The starting design is a 94-residue minibinder that lays two helices against its target, the oligo-beta-mannoside-specific phosphotransferase enzyme IIB component.

Target sequence: MKKLLICCLFGETAGILAKRMQKIADAQDLDLLISAVGIENYPSVAPAYDCVLVAPHIQYKINEFTHALNHHQEIAVIESLPYASFDGEKVLKFAIAHMPQSLF

Starting binder sequence: MSRETALLAMEAKLSLMEAILNNIDGWSKDQKEGSKLLMKELAFNVIGAVESYLADHPENGDIREQYKLLKAALAKKDKYKILEVFENAVEILQ

The predicted pose of the binder on its target:
């Protein structure tokens, strides 16, 4: 099972997106757990995840967020339009592209 | 936060607000629900950033004026005025 974390300012909008992505992943029988966090709790939560997606409006935190991760963890910034539209399918495809294919 | 980083952060928020404003009428009801919450999150973040800036730069009357306009626009939920204030603030900080 792979663990995907979405980070936004407070965890609220990332939480909505994560729930939409989880429904799509479950419908496709993908072995993914998708969760959300805000900036304040990111350092304590992020080490438990395989891949981190950063919301576009907080992308300026990318260097700080990367330093909290191990070299085995992946991190990327979500594109503005898919995030703004809460397009769970597009963001899920983006996330899978950033994870090793051998784990699916 | 450096001025350069502050400008990048403001530009990222502006880009996301523009994406919402330019596209929201064509989105599904469920997408609109999320996008409206995102707009509120963006507005809250900008208020906090401007307040933090003004605490360090109380002499900047131009930014203080944009802060007043932002609060008024948020109270009226005037999304185009919110965007205008963002654009003015970025120009002032350049």
């Amino acid at each position: 099972m792979k663990k995907l974390l979405i980070c936004c300012l407070f965890g609220e909008t990332a939480g909505i997106l994560a729930k939409r992505m989880q429904k799509i992943a479950d419908a496709q029988d993908l072995d993914l757990l998708i969760s959300a966090v805000g900036i304040e709790n990111y350092p304590s939560v992020a080490p438990a995840y395989d891949c981190v997606l950063v919301a576009p409006h907080i992308q300026y935190k990318i260097n700080e967020f990367t330093h909290a991760l191990n070299h085995h963890q992946e991190i990327a910034v979500i594109e503005s339009l898919p995030y703004a539209s809460f397009d769970g399918e597009k963001v899920l495809k983006f996330a899978i592209a950033h994870m090793p294919q051998s784990l699916f | 936060m450096s001025r350069e980083t502050a400008l990048l952060a403001m530009e990222a928020k502006l880009s996301l607000m523009e994406a919402i404003l330019n596209n929201i009428d064509g989105w599904s009801k469920d997408q609109k629900e999320g996008s409206k919450l995102l707009m509120k999150e963006l507005a809250f973040n900008v208020i906090g950033a401007v307040e933090s800036y003004l605490a360090d730069h109380p002499e900047n009357g131009d930014i203080r004026e944009q802060y007043k306009l932002l609060k008024a626009a948020l109270a009226k939920k005037d999304k185009y005025k919110i965007l205008e204030v963002f654009e003015n603030a970025v120009e002032i900080l350049q």

The binder's first helix runs past target Tyr60, His57 and Ser80. Its second helix meets the target loop at Leu9 and Phe10 and the helical surfaces around Thr13 and Ala84, and also reaches His57. All structures and binding outcomes here are computed, and none comes from an experiment. Each mutant carries substitutions in the binder and is compared with the baseline, the best design so far.

## L42Y

Leu42, in the binder's second helix, rests against target His57. What happens when L42Y puts an aromatic ring there?

Prediction: The mutant ranks far lower, and the starting design remains the baseline. The complex cannot be modelled reliably, so crowding by the larger tyrosine is only a possible explanation.

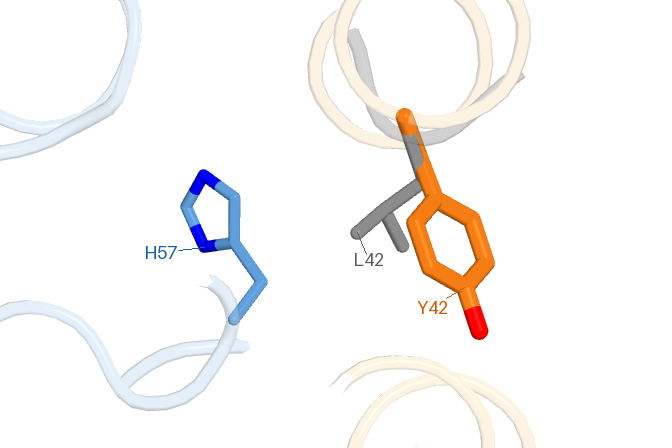
L42Y beside target His57, with the old side chain gray, the new one orange and target residues blue. Throughout, dashed lines are the polar contacts of just the one model drawn; the text goes by what most predictions agree on, which may be fewer bonds.

## L16V

In the first helix, binder Leu16 touches target Pro56, His57, Ser80 and Ala84. How does the shorter side chain of L16V fare?

Prediction: This substitution is expected to enhance affinity and joins the baseline. Valine keeps Pro56 and His57, while binder Ala12 and Ala19 gain contact with target His57 and Ser80, respectively. Less bulk may let the helix settle closer.

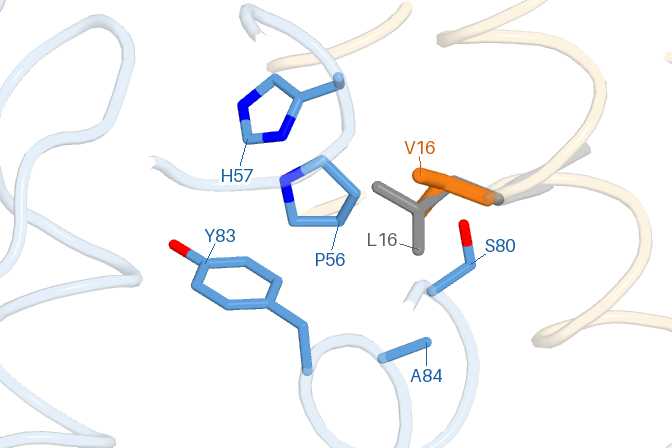
L16V with target Pro56, His57, Ser80, Tyr83 and Ala84.

## L38F

Binder Leu38, in the second helix, sits among target Thr13, Tyr83 and Ala84. What does the larger hydrophobic group of L38F do?

Prediction: Predicted affinity falls sharply, so leucine stays. Phenylalanine keeps those neighbours and adds target His57, so the contacts alone do not explain the drop. A rigid ring may fit this space poorly.

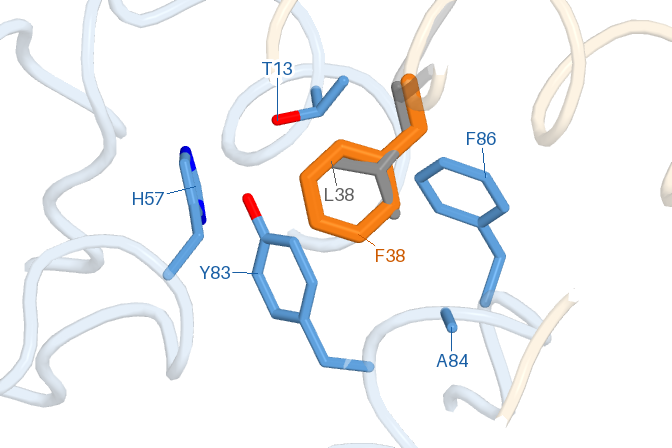
L38F among target Thr13, His57, Tyr83, Ala84 and Phe86.

## S15K, L42M and N45D

Binder Ser15, in the first helix, hydrogen-bonds to target Ser80, while Leu42 and Asn45, in the second, touch target His57 and Leu9, respectively. What follows from combining S15K, L42M and N45D?

Prediction: The mutant ranks far higher, and all three substitutions carry forward. Lys15 only grazes Ser80, Met42 keeps His57, and Asp45 keeps Leu9 while adding a hydrogen bond to target Tyr60. Binder Lys13 also gains a hydrogen bond to the His57 backbone. A carboxylate suits a tyrosine hydroxyl, and methionine can bend around a ring, but no single substitution can be credited.

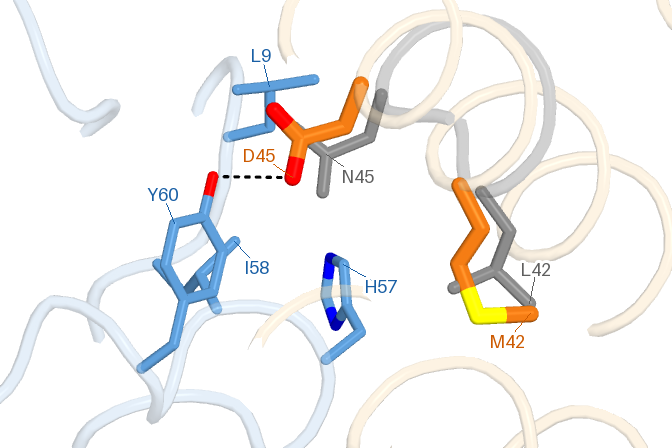
N45D and L42M with target Leu9, His57, Ile58 and Tyr60.

## I20W

Ile20, in the binder's first helix, leans on target Ala84. How does the interface respond to I20W?

Prediction: The substitution is predicted to destabilize the complex greatly and is set aside. Tryptophan finds no lasting target contact, and binder Glu41 loses its hydrogen bond to the target Leu9 backbone. The bulky ring may disturb how the helices sit.

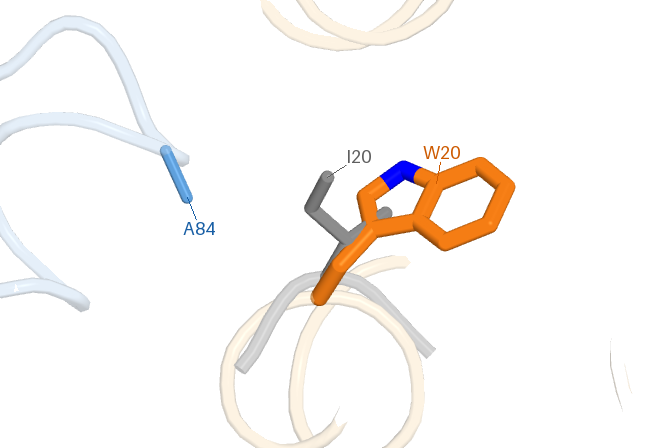
I20W near target Ala84.

## K13D, L37T and E41L

Binder Lys13 bonds to the target His57 backbone, and binder Leu37 touches target Glu12 and Thr13. Further along the second helix, Glu41 hydrogen-bonds to target Thr13, His57 and the Leu9 backbone. Where do K13D, L37T and E41L leave the design?

Prediction: It ranks far lower, and the baseline stands. Asp13 scarcely reaches His57, Thr37 keeps only Glu12, and Leu41 lies against target Phe10 and Glu12 without the glutamate's hydrogen bonds. Losses on both helices probably add up, though their shares are unknown.

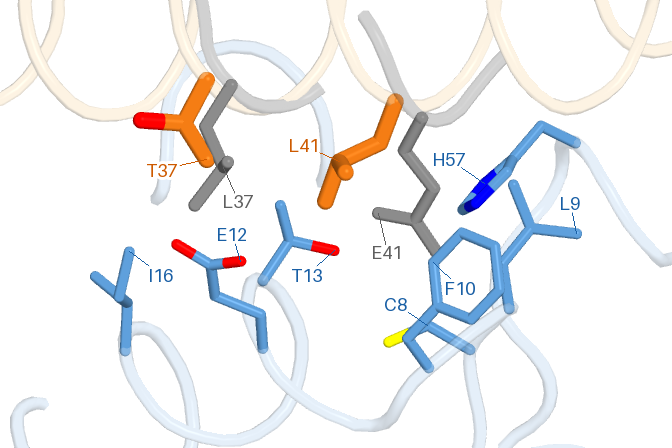
E41L and L37T with target Leu9, Phe10, Glu12, Thr13 and His57.

## E41R

Besides making those hydrogen bonds, binder Glu41 nestles against target Cys8 and Phe10. What if E41R reverses its charge?

Prediction: Predicted affinity is about unchanged, and glutamate stays. Arginine keeps Phe10 and forms a salt bridge with target Glu12, which may compensate for the lost hydrogen bonds.

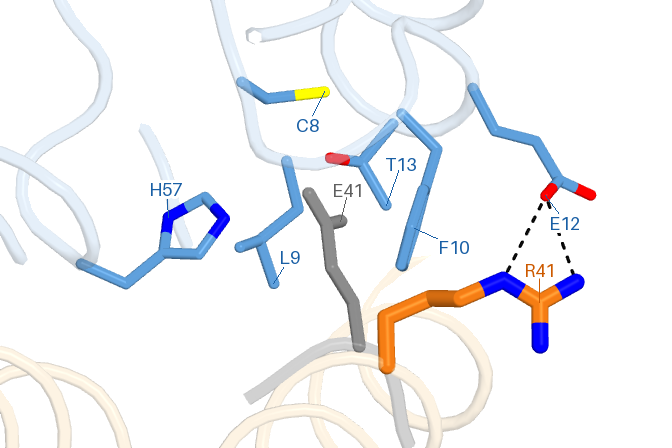
E41R with target Cys8, Leu9, Phe10, Glu12, Thr13 and His57.

## W27F

From the loop between the two helices, binder Trp27 covers target Ala84 and Ser85. Does the smaller ring of W27F matter?

Prediction: The mutant ranks about level with the baseline, which keeps tryptophan. Phenylalanine touches the same residues, suggesting that either ring can cover this patch.

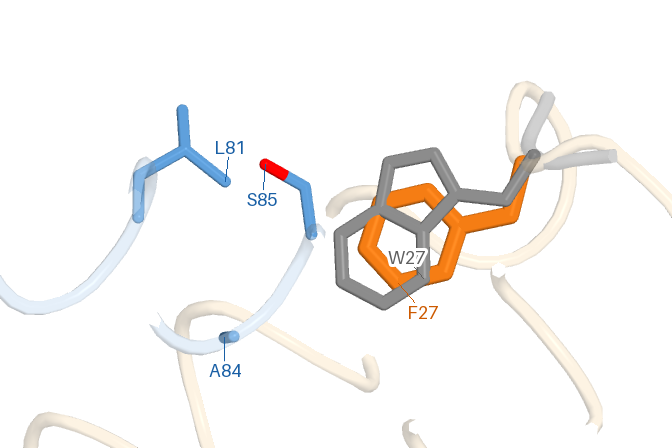
W27F beside target Leu81, Ala84 and Ser85.

## A12S, G34A and L37M

Binder Ala12 contacts target His57 and Gln59. In the second helix, Gly34 skims target Thr13, Ile16 and Phe86, and Leu37 meets target Glu12 and Thr13. What do A12S, G34A and L37M do together?

Prediction: Expected affinity holds roughly steady, and none is kept. Ser12 hydrogen-bonds to the target Pro56 backbone, Ala34 rests on Ile16 and Phe86, and Met37 trades Thr13 for Ile16. Lost contacts from binder Ala19 and Asn23 may offset these gains.

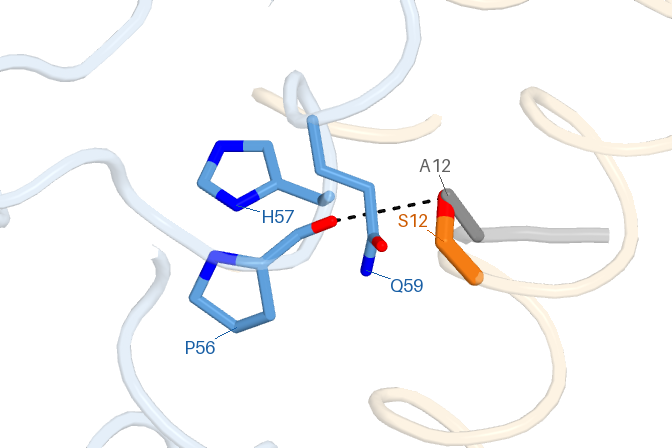
A12S with target Pro56, His57 and Gln59.

## A9S, W27L and L38Q

Binder Ala9 touches target Tyr60, binder Trp27 covers target Ala84 and Ser85, and binder Leu38 lies among target Thr13, His57, Tyr83 and Ala84. How does a mutant with A9S, W27L and L38Q compare?

Prediction: The combination is predicted to diminish binding greatly and is dropped. Ser9 retains Tyr60, Leu27 loses Ala84, and Gln38 hydrogen-bonds to the Tyr83 backbone. Burying a polar amide may cost more than that bond returns, though losing the loop's aromatic ring could also contribute.

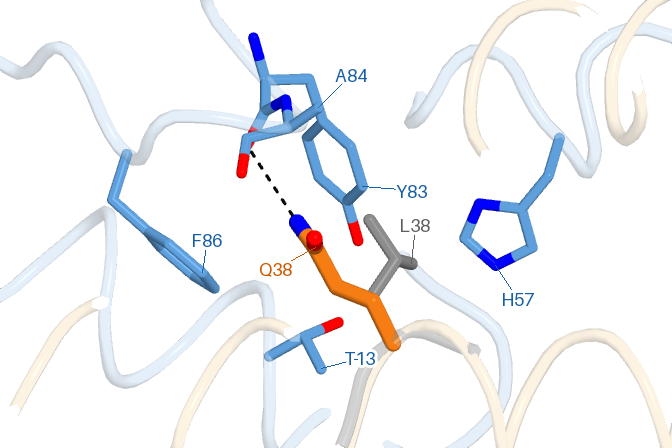
L38Q among target Thr13, His57, Tyr83, Ala84 and Phe86.

## D30E

Early in the second helix, binder Asp30 only brushes target Arg20. What comes of lengthening the acid with D30E?

Prediction: The ranking hardly moves, and aspartate stays. Glutamate also makes only glancing contact with Arg20, so the extra reach apparently yields no steady salt bridge.

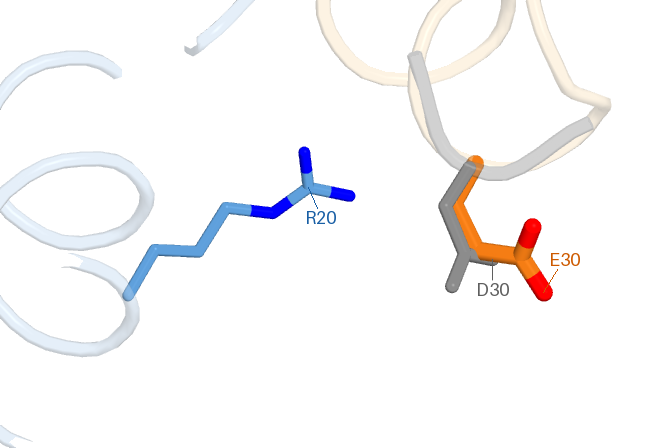
D30E near target Arg20.

## A9S

Ala9, in the binder's first helix, lies against target Tyr60. What does A9S do alone?

Prediction: Predicted affinity stays much the same, and alanine remains. Serine preserves the contact, although binder Asp45 loses its hydrogen bond to Tyr60. The earlier triple mutant's fall therefore more likely involves W27L, L38Q or both.

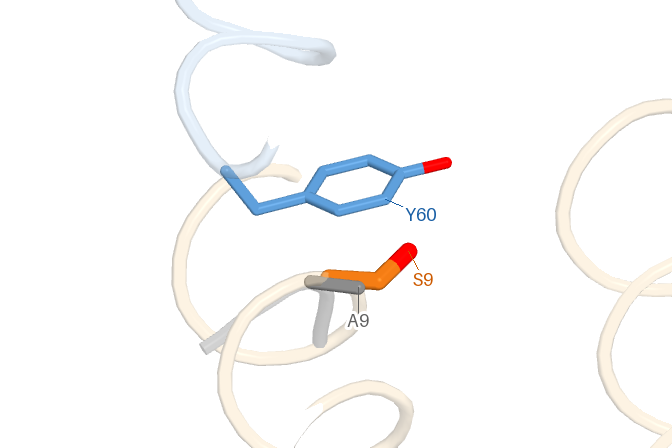
A9S against target Tyr60.

## K13N

Binder Lys13, in the first helix, lies against target His57 and hydrogen-bonds to its backbone. How does the shorter, neutral side chain of K13N compare?

Prediction: It is predicted to boost binding and enters the baseline. Asparagine keeps both interactions, while binder Phe44 gains packing with target Phe10 and binder Asp45 shifts its packing from target Leu9 to Tyr60. A less flexible donor may make the backbone bond at lower cost.

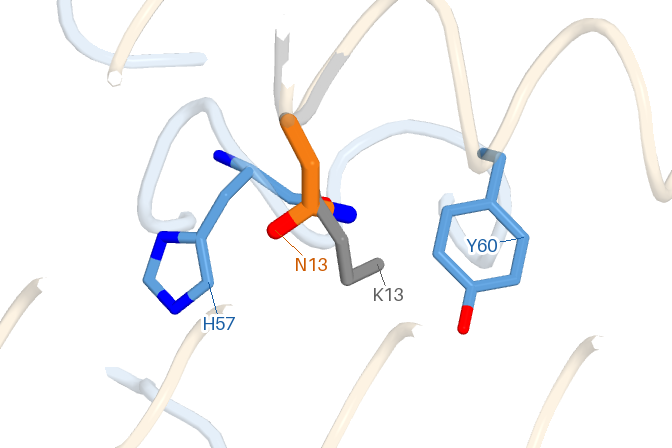
K13N with target His57 and Tyr60.

## A12R, K15S and E41D

Binder Ala12 touches target His57, binder Lys15 grazes target Ser80, and binder Glu41 bonds to target Leu9, Thr13 and His57. What is the net effect of A12R, K15S and E41D?

Prediction: The set is expected to reduce affinity and is not kept. Arg12 reaches target His57 and Gln59, and Ser15 regains its bond to Ser80. Asp41, however, loses the glutamate's hydrogen bonds and sits near the negative target Glu12. Short reach and repulsion are plausible causes, though E41D is not tested alone.

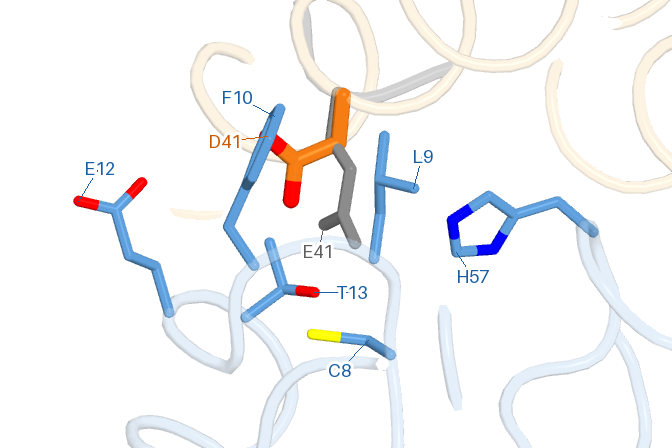
E41D with target Cys8, Leu9, Phe10, Glu12, Thr13 and His57.

## N13T

Binder Asn13 holds target His57 through packing and a hydrogen bond to its backbone. What happens when N13T offers a hydroxyl instead of an amide?

Prediction: Predicted affinity falls, so asparagine stays. Threonine hardly contacts His57, and binder Glu41 loses its bond to the target Leu9 backbone. The branched side chain is probably too short to reach the His57 backbone.

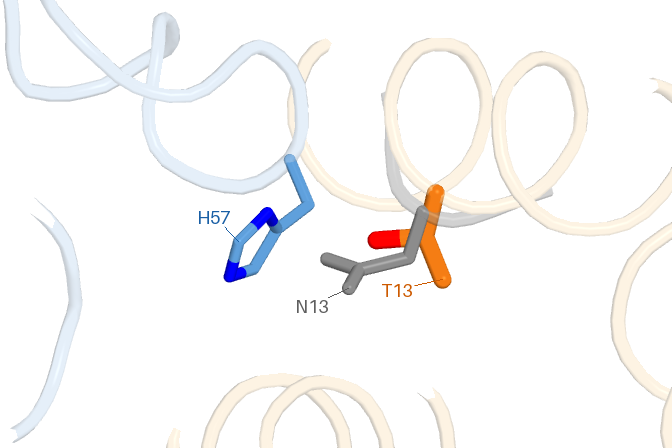
N13T beside target His57.

## A9W, K15H and M42S

Binder Ala9 and Met42 rest on target Tyr60 and His57, respectively, while binder Lys15 skims target Ser80. How do A9W, K15H and M42S fare together?

Prediction: This mutant ranks lower, leaving the baseline in place. Trp9 still touches Tyr60 and His15 remains marginal, but Ser42 has no stable target contact. Lost packing on His57 may be responsible, although the other substitutions cannot be excluded.

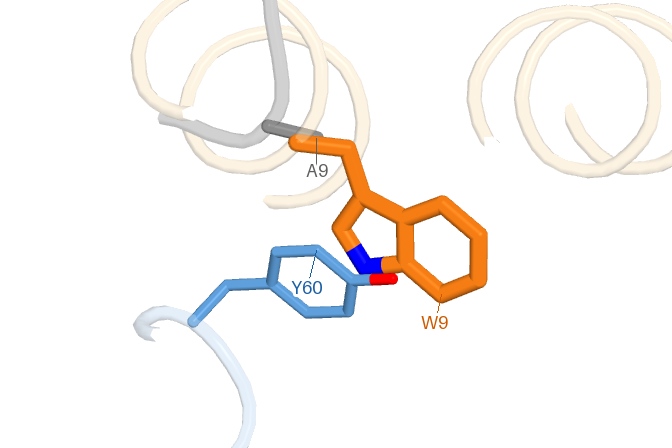
A9W against target Tyr60.

## A55K

Binder Ala55 lies far along the second helix, with no persistent target contact. Does the positive charge of A55K register?

Prediction: The ranking is essentially unchanged, and alanine is retained. Lysine makes no lasting contact either, presumably because it is too far from the target.

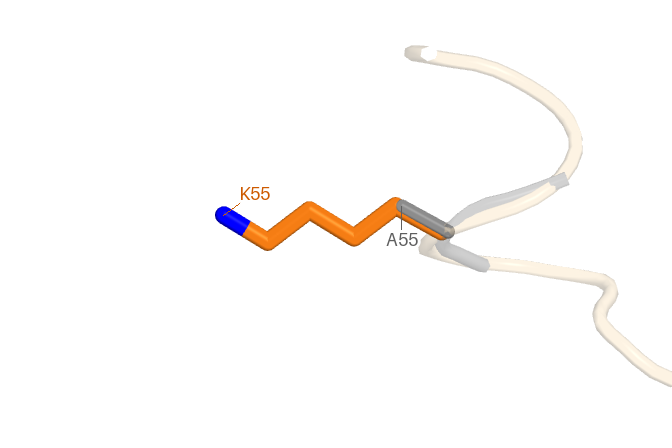
A55K, with no target residue close enough to be drawn.

## A9D, D30L and S35F

Binder Ala9 meets target Tyr60. In the second helix, Asp30 brushes target Arg20, and Ser35 lightly touches target Ala84 and Phe86. What results from A9D, D30L and S35F?

Prediction: Predicted affinity falls steeply, and none carries forward. Asp9 still contacts Tyr60, while Leu30 and Phe35 scarcely meet the target. Binder Asp45 loses its packing on Tyr60, so a second acid beside that ring may be unfavorable, but the contacts do not settle the cause.

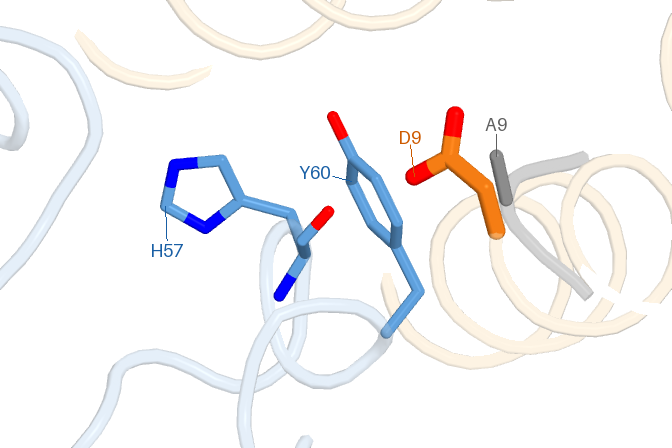
A9D with target His57 and Tyr60.

## What the target favors

The best design overall carries K13N, S15K, L16V, L42M and N45D. It ranks far higher than the start, and its interface is predicted with confidence.

Final binder sequence: MSRETALLAMEANLKVMEAILNNIDGWSKDQKEGSKLLMKEMAFDVIGAVESYLADHPENGDIREQYKLLKAALAKKDKYKILEVFENAVEILQ

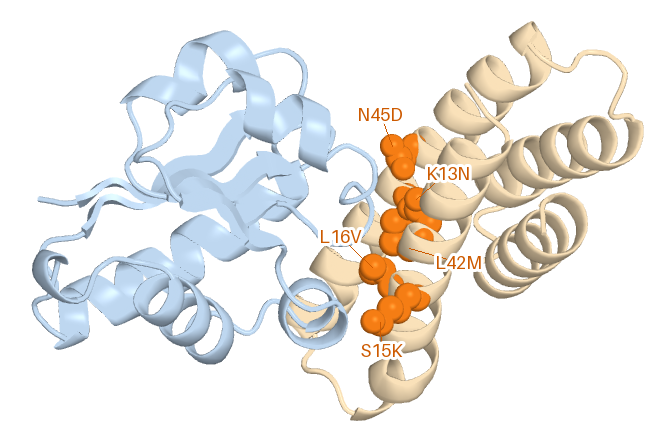
The whole final complex, with the target pale blue, the binder pale orange and side chains that differ from the start as orange spheres.

The predictions favor a binder that surrounds target His57 from both helices. On the first, they prefer a compact valine at position 16 and a donor at 13 that reaches the His57 backbone, with asparagine ahead of lysine and threonine. On the second, they favor leucine at 38, between target Thr13, Tyr83 and Ala84. Binder Met42 against His57 and Asp45 against target Tyr60 are favored as a set with Lys15.

Binder position 41 appears to need a long polar side chain, either glutamate for its hydrogen bonds or arginine to pair with target Glu12. At binder position 27, tryptophan and phenylalanine serve about equally over target Ala84 and Ser85.

The predictions argue against the bulky aromatic rings tried at binder positions 20, 38 and 42. With less certainty, because the evidence comes from combined substitutions, they also disfavor aspartate at 9 or 13, glutamine at 38, leucine or aspartate at 41, and serine at 42.